The surface that this binder covers is a patchwork: a greasy stretch near the start of the target chain, a scatter of positively charged arginines, and a run of loop rich in proline and glycine close to the far end. The target is a copper-binding protein from Piscinibacter, and the sequence shown may be only one domain of it. Every structure and every verdict below comes from computation, not from an experiment.

Target sequence: MKRRLLLQSLGTAVAATAMSAGMAEPLPSDPLRGEIVKIDPERGTVELQHEPIPYLRLPGKRTVFRYHHPTVVLRVKAGDRVIFRADRFDGALVVTGPMIPLPR

Starting binder, 94 residues: SEEEEKRDVQTPFAMHALHMRIEQVIKAIEEQMLDDPEYREIARKLKIYKAKNLALLSDALEAFPNGDTKSAKKIAKEWLELRKKAEKTLEEAQ

Computed backbone of the complex, before any changes:
Amino acid sequence: MKRRLLLQSLGTAVAATAMSAGMAEPLPSDPLRGEIVKIDPERGTVELQHEPIPYLRLPGKRTVFRYHHPTVVLRVKAGDRVIFRADRFDGALVVTGPMIPLPR
Amino acid sequence: SEEEEKRDVQTPFAMHALHMRIEQVIKAIEEQMLDDPEYREIARKLKIYKAKNLALLSDALEAFPNGDTKSAKKIAKEWLELRKKAEKTLEEAQ
């Protein structure tokens, strides 16, 4: 039973580290629109030309966002118009789910 | 429309969230190097569900820009069944 208690502790740690999975933030942000300017997989960043995002205090402009898993950029490339979600964690701007390409 | 678009993207967002949950639990089991057969079986199942879920996510991300509503409906139906199995197995890991 102590090993199951350890995995119960891991379940708690998994929830804390799964913020991008929507477990740590109870209210998901509204989907946003943007155009991918550049993806930098080595740094885990994506530069987006996006609409204004008031809850992040961003005007409509080019902004560099971080992403923490390759599935965020699974089916997208530079030049794509996309739908995405983003939030601020520890001062960093993060894309928190997959970027979804818009119809051409 | 923008409203139709926002509704249609909920499933890929949820698929991605499930992928991240599964991956993190698999990693936690493997990092503890547990030789417990019960946790090995849980990790084995989760790896299968992770692969299937990722394939469905990739298909969903292809169907959306092509306006392929028939494929999107089939993907969502298959995903709901997969999600039930994955969530049950994730609960067993707790």

How does the starting design sit on that surface? It is a small bundle of helices, and the first two do most of the work. On the first helix, binder Phe13 rests against target Arg85, Pro98 and Ile100, His16 hydrogen-bonds to target Thr71, and Glu5 forms a salt bridge with target Arg33. On the second, binder Leu57 and Leu61 cover target Leu74, while Phe64 and Pro65 reach target Ile100 and Pro101.

What if two neighbours on the second helix change together, p.Leu61Phe + p.Phe64Tyr? The pair comes out far behind in the prediction, so the best design so far is still the start. Binder Leu61 touches target Leu74, Arg75 and Ile100; Phe61 keeps the last two but trades Leu74 for Pro98. Tyr64 loses the hold that Phe64 has on target Ile83 and Ile100, and the whole binder shifts. Perhaps the bulkier ring at 61 fits poorly, but two changes at once cannot settle that.

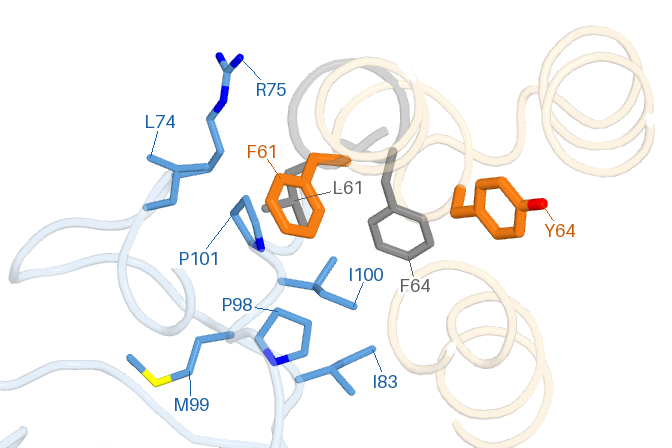
p.Leu61Phe + p.Phe64Tyr near target Leu74, Arg75, Ile83, Pro98 and Ile100, with the old side chains gray, the new ones orange and the target's residues blue. The close-ups each come from a single predicted structure, whose polar contacts are dashed; some don't hold up in repeat predictions, and the text doesn't count them.

Can one half of that pair be judged alone, with p.Phe64Tyr as the only change? It ranks level with the best design so far, and is not carried forward. Binder Tyr64 lies against target Ile83 and Ile100, just as Phe64 does. Both are aromatic rings of similar size, which probably explains the tie. Suspicion for the previous trial therefore moves to Phe61, acting alone or in combination.

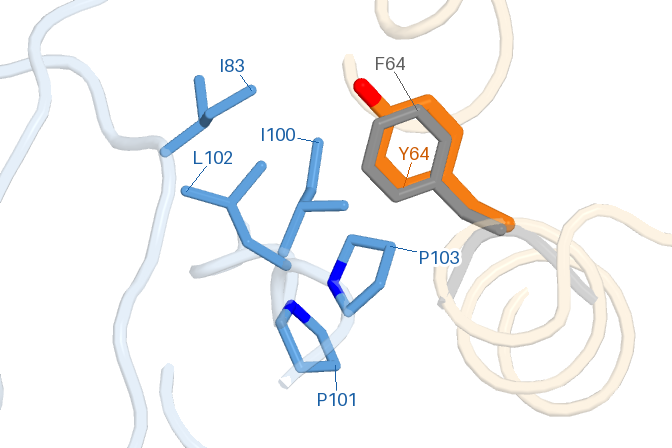
p.Phe64Tyr beside target Ile83, Ile100 and Pro101.

How much do a charge and a small polar group matter at the two ends of the second helix's neighbourhood, in p.Asp36Tyr + p.Ser58Gly? By the score the pair is neither superior nor inferior, and the start remains the reference. Binder Asp36, in the loop before the helix, gives up its salt bridge with target Arg3, and Tyr36 finds no lasting partner. Ser58 gives up a hydrogen bond to target Arg75, leaving Gly58 with only a glancing touch. The contacts predict a loss that the ranking does not show; perhaps these polar links add little, or the two effects cancel.

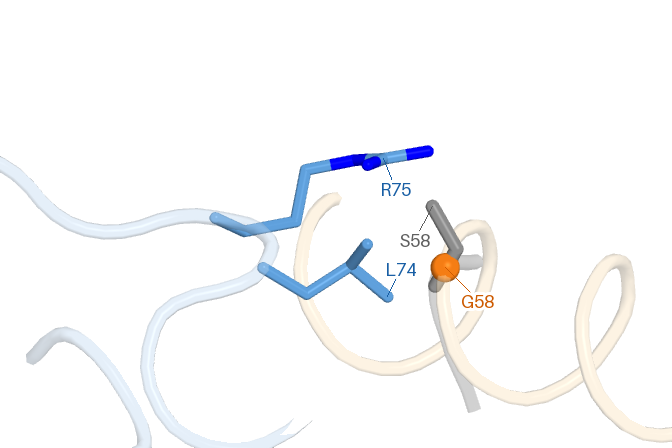
p.Ser58Gly, one of the trial's two changes, beside target Leu74 and Arg75.

What does a greasy side chain do in the middle of the first helix, with p.Gln24Leu? It is expected neither to help nor to hurt, and Gln24 stays. The glutamine side chain hydrogen-bonds to the backbone of target Thr17; Leu24 rests on target Val14 instead. A polar contact is swapped for a nonpolar one, which may be why the result is a draw. Elsewhere, binder Asp36 and Tyr39 let go of target Arg3, while Phe64 gains target Pro101.

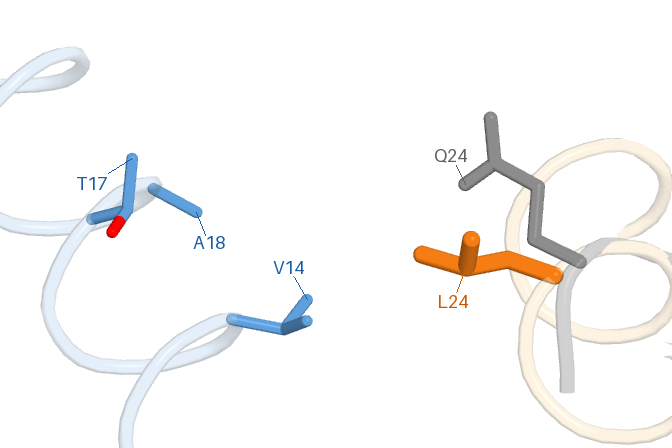
p.Gln24Leu near target Val14, Thr17 and Ala18.

Two aromatic rings next, facing the target's greasy early stretch: what becomes of p.Ile29Phe + p.Tyr39Phe? The prediction places it alongside the best design so far, which does not change. Binder Phe29 settles on target Leu10, where Ile29 only grazes Leu7. Phe39 keeps Leu7 but drops target Arg3. One contact arrives as another leaves, a fair guess at why the balance holds.

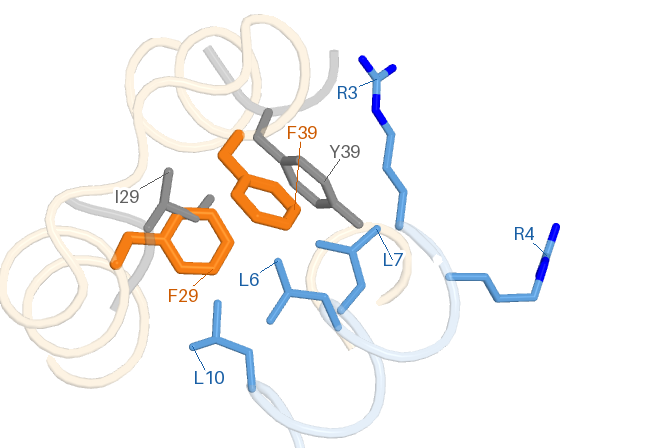
p.Ile29Phe + p.Tyr39Phe around target Arg3, Leu7 and Leu10.

Return to position 24, now with an aromatic ring that also carries a polar group, and add a small change on the third helix: p.Gln24Tyr + p.Glu91Asp. This comes out ahead in the prediction, and both changes are carried forward. Binder Tyr24 lies against target Leu7 and Leu10 and hydrogen-bonds to the backbone of Gln8. Residue 91 has no lasting target contact before or after, so Tyr24 is the likelier source of the gain, though no trial separates the two. A side chain both aromatic and polar plausibly suits a place offering leucines and exposed backbone. The gain comes even though Asp36 loses its salt bridge with target Arg3.

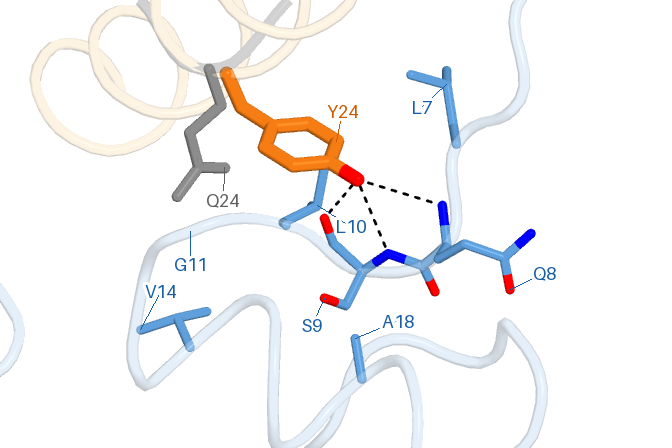
p.Gln24Tyr, one of the trial's two changes, with target Leu7, Gln8 and Leu10.

What if an acid on the first helix turns greasy while the third helix loses a methyl group, p.Glu23Leu + p.Ala93Gly? The pair is inferior by the score, and the best design so far keeps Glu23 and Ala93. Binder Glu23 hydrogen-bonds to target His69 and rests on it; Leu23 can only rest on it. Position 93 merely brushes the target either way. The pose also shifts, and Tyr24 loses its bond to the backbone of target Gln8. The missing polar partner for His69 may matter, but the trial does not isolate it.

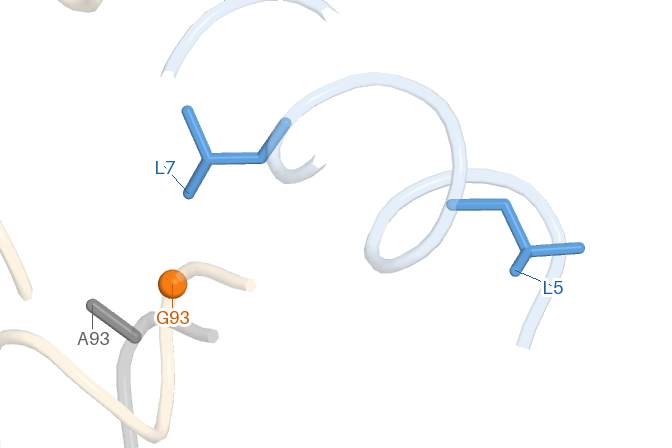
p.Ala93Gly, one of the trial's two changes, near target Leu5 and Leu7.

Could an acid stand in for a histidine, in p.His16Glu + p.Tyr39Phe? The prediction puts this far behind, and neither change is kept. Binder Glu16 still hydrogen-bonds to target Thr71 and touches Pro98, but it no longer lies against Thr71 and Gly97. Phe39 loses its hydrogen bonds to target Arg4 and to the backbone of Leu5. Since p.Tyr39Phe takes part in an earlier draw, on the starting design, position 16 looks the more suspect; a charged group may sit less comfortably there than the histidine ring.

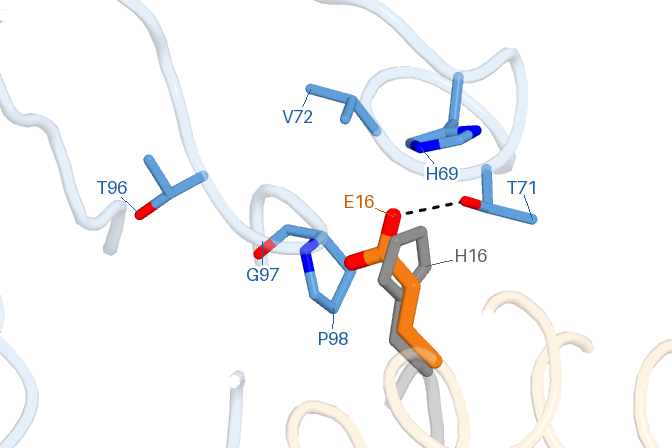
p.His16Glu, one of the trial's two changes, with target Thr71, Gly97 and Pro98.

Does leucine at 23 fare differently with another partner, at the very end of the chain: p.Glu23Leu + p.Gln94Arg? The combination is expected to hurt badly, and the best design so far stands. The model cannot place this variant reliably, so its new contacts cannot be read. What is at stake is clear from the old ones: Glu23's hold on target His69, plus Gln94's touch on Leu7 and its backbone hydrogen bond to Arg4. One possible factor is charge, because Arg94 brings a positive group close to a positive target residue.

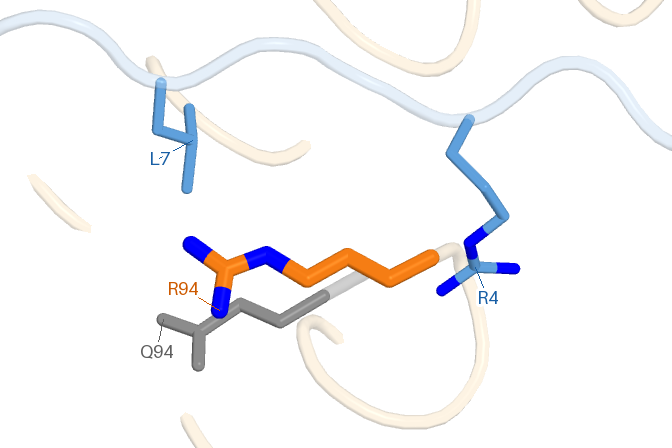
p.Gln94Arg, one of the trial's two changes, laid onto the earlier design's pose near target Arg4 and Leu7.

And if the histidine becomes a larger ring while 23 is again leucine, p.His16Tyr + p.Glu23Leu? By the score this is far inferior, and both original residues stay. Again there is no trustworthy placement to inspect. The old contacts at risk are His16 with target Thr71, Gly97 and Pro98, and Glu23 with His69. Tyrosine's extra bulk at 16 may be hard to fit, but the blame cannot be divided between the two changes.

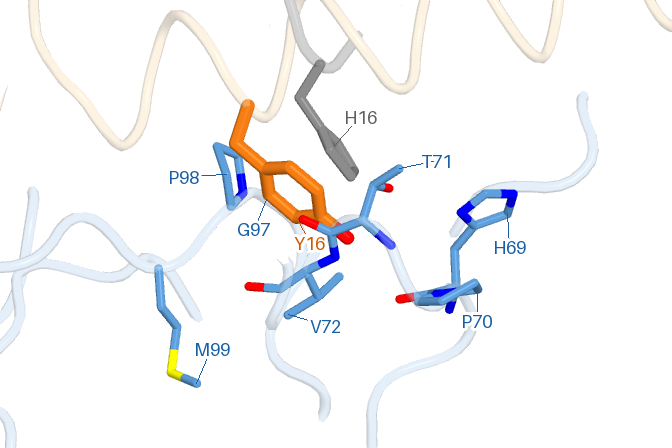
p.His16Tyr, one of the trial's two changes, laid onto the earlier design's pose near target Thr71, Gly97 and Pro98.

What does a bigger side chain do on the second helix at a place that only skims the target, with p.Leu54Tyr? The ranking hardly moves, and Leu54 remains. Binder Tyr54 lies firmly against target Thr71 and Leu74, and Leu61 picks up Pro98 as well. More contact brings no predicted gain, and the contacts do not say why.

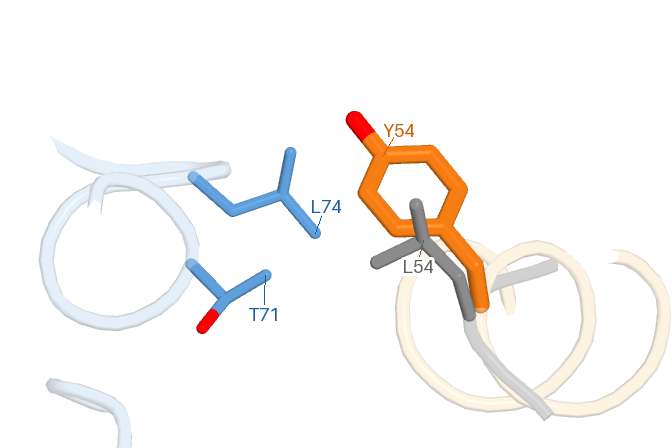
p.Leu54Tyr against target Thr71 and Leu74.

Suppose an acid and an aromatic ring on the first helix give way to the opposite types, p.Glu5Trp + p.Phe13Asp. The result falls far behind in the prediction, and the best design so far is unchanged. Binder Trp5 touches target Pro31, Arg33 and Ile83 but gives up Glu5's salt bridge with Arg33. Asp13 gains a salt bridge with target Arg85 but abandons Pro31, Pro98 and Ile100, and Phe64 slips off Ile83 and Ile100. A small charged group probably cannot replace a broad ring among such nonpolar neighbours, although Trp5 may share the blame.

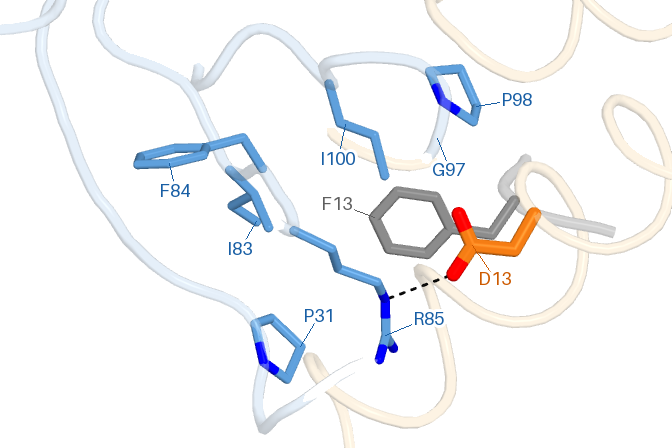
p.Phe13Asp, one of the trial's two changes, with target Pro31, Arg85, Pro98 and Ile100.

How much does one leucine on the second helix contribute, if p.Leu57Ala trims it? The trimmed version is inferior by the score, so Leu57 stays. Binder Leu57 rests on target Leu74; Ala57 has no lasting contact with the target. As this is the only change, the loss belongs to it, and the likely reason is size: alanine is too small to cover Leu74.

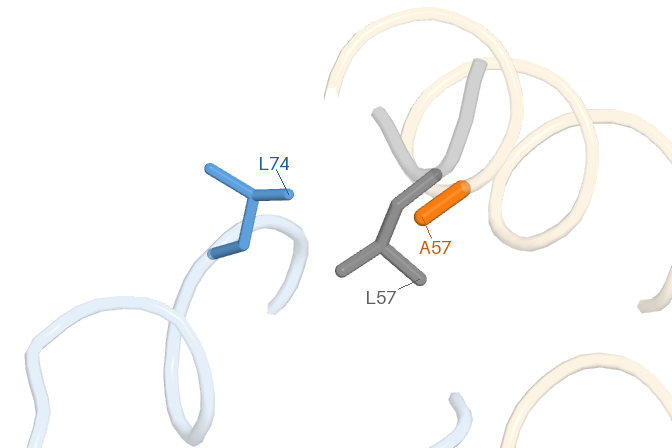
p.Leu57Ala beside target Leu74.

What follows from a ring at 20 on the first helix and another at 92 on the third, p.Met20Tyr + p.Glu92Trp? The pair is expected to hurt a great deal, and it is set aside. Binder Tyr20 keeps target His69 and adds both packing and a hydrogen bond with Thr71. Meanwhile residue 92 loses its backbone hydrogen bond to target Arg4, and Glu5 loses its salt bridge with Arg33. Large rings may disturb the fit, but the contacts do not show which one is responsible.

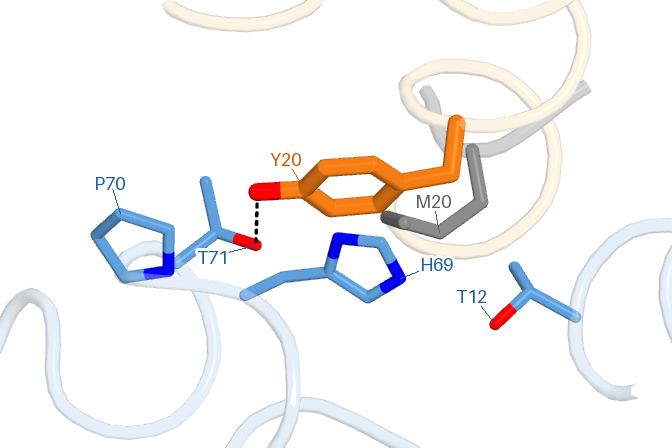
p.Met20Tyr, one of the trial's two changes, near target His69 and Thr71.

At the end of the second helix, what does p.Pro65Ala do? It comes out ahead, and Ala65 joins the best design so far. Binder Ala65 still touches target Pro101, as Pro65 does, and its backbone now hydrogen-bonds with the backbone of target Arg104. Leu61 also reaches Pro101, while Tyr39 loses its bond to Arg4 and Phe64 its contact with Ile83. The smaller side chain may allow a closer approach here; because the change stands alone, the predicted gain is its own.

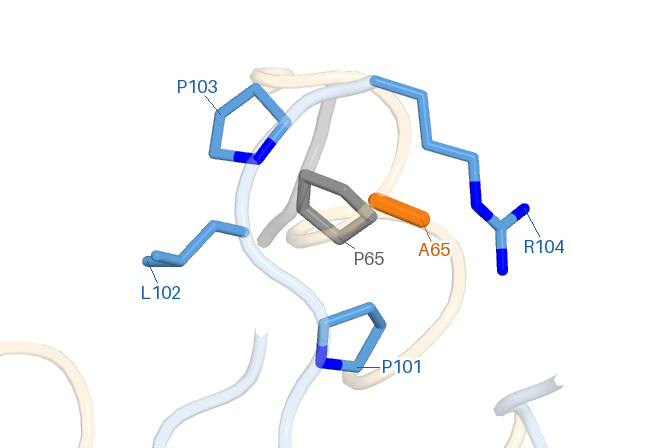
p.Pro65Ala with target Pro101 and Arg104.

Can a reversed charge on the first helix and a ring on the second improve matters, in p.Lys6Glu + p.Ser58Tyr? The score calls it a tie, and neither is adopted. Binder residue 6 has no lasting target contact in either form. Tyr58 swaps Ser58's hydrogen bond to target Arg75 for packing on Leu74 and Arg75, a trade that may roughly balance. The backbone bond between Ala65 and Arg104 also disappears without a drop in rank, so that bond alone may not explain the preceding gain.

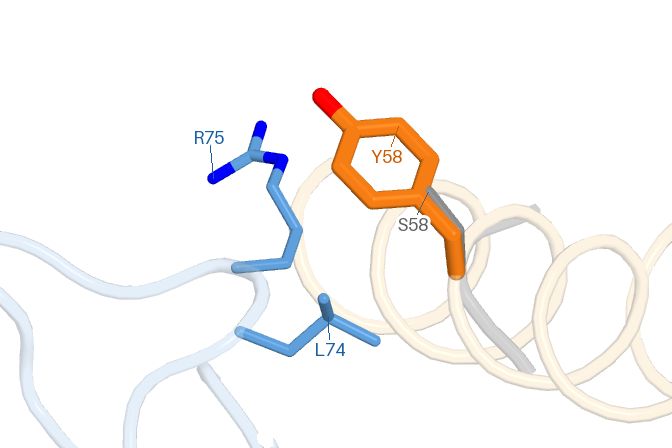
p.Ser58Tyr, one of the trial's two changes, against target Leu74 and Arg75.

Finally, what of a polar group on the third helix, p.Ala93Asn? It is predicted to be about as good as the best design so far, and Ala93 stays. Binder Ala93 only skims target Leu5, and Asn93 has no steady contact at all. Tyr24, Ala28 and Ile29 lose some leucine contacts too, yet the ranking holds; the contacts do not explain why.

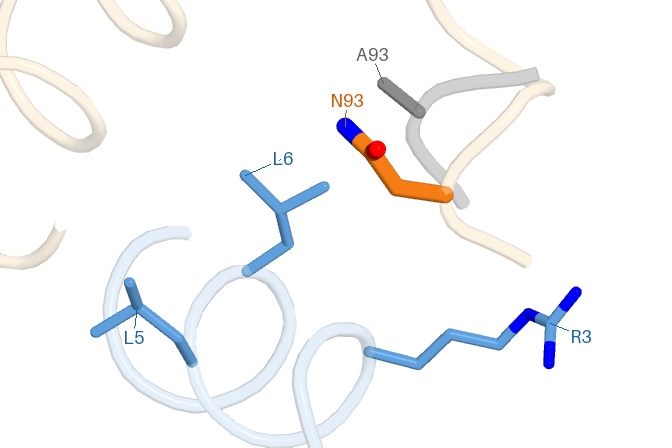
p.Ala93Asn near target Leu5 and Leu6.

So which design stands at the end? It is the start plus p.Gln24Tyr + p.Glu91Asp + p.Pro65Ala, and it is superior to the start by the score. Its predicted interface is confident, though whether it binds in reality is unknown.

Final binder: SEEEEKRDVQTPFAMHALHMRIEYVIKAIEEQMLDDPEYREIARKLKIYKAKNLALLSDALEAFANGDTKSAKKIAKEWLELRKKAEKTLDEAQ

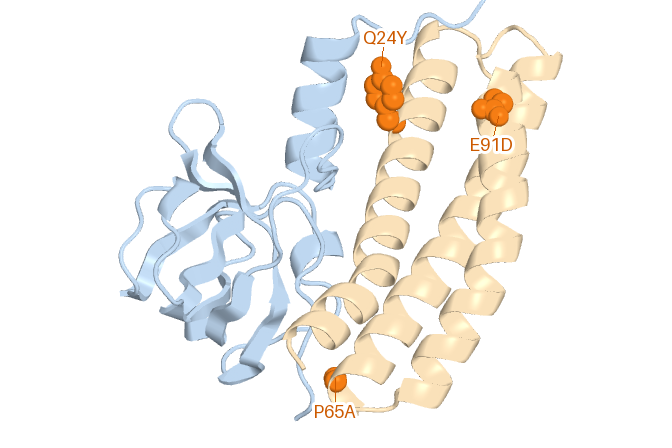
The whole final complex, with the target in pale blue, the binder in pale orange and the side chains that differ from the start as orange spheres.

What, then, does this target want from a binder? The predictions favor a nonpolar core opposite target Leu74, Pro98, Ile100 and Pro101. Leucine at 57 has the clearest support, since trimming it alone costs rank. Leucine at 61 and phenylalanine at 13 also look worth keeping, but their replacements are tried only alongside other changes. At 64, either phenylalanine or tyrosine serves. At 65, small alanine is favored over proline.

Around target Thr71 and His69, the predictions favor polar side chains that can also pack. Histidine at 16 outranks both glutamate and tyrosine, and glutamate at 23 outranks leucine in every trial, yet always with a second change present. Against the leucines near the start of the target, tyrosine at 24 is the promising choice, with the small doubt left by its partner at 91; leucine there merely ties with the original glutamine.

What is best avoided? An acid in place of the ring at 13, a cut-down side chain at 57, and probably extra bulk at 61 and 16. Added contact is no guarantee either, as tyrosine at 54 shows. Position 58 looks forgiving, with glycine and tyrosine both tying in paired trials, and 93 accepts asparagine. Such places give freedom, but the predictions offer little reason to expect improvement from them.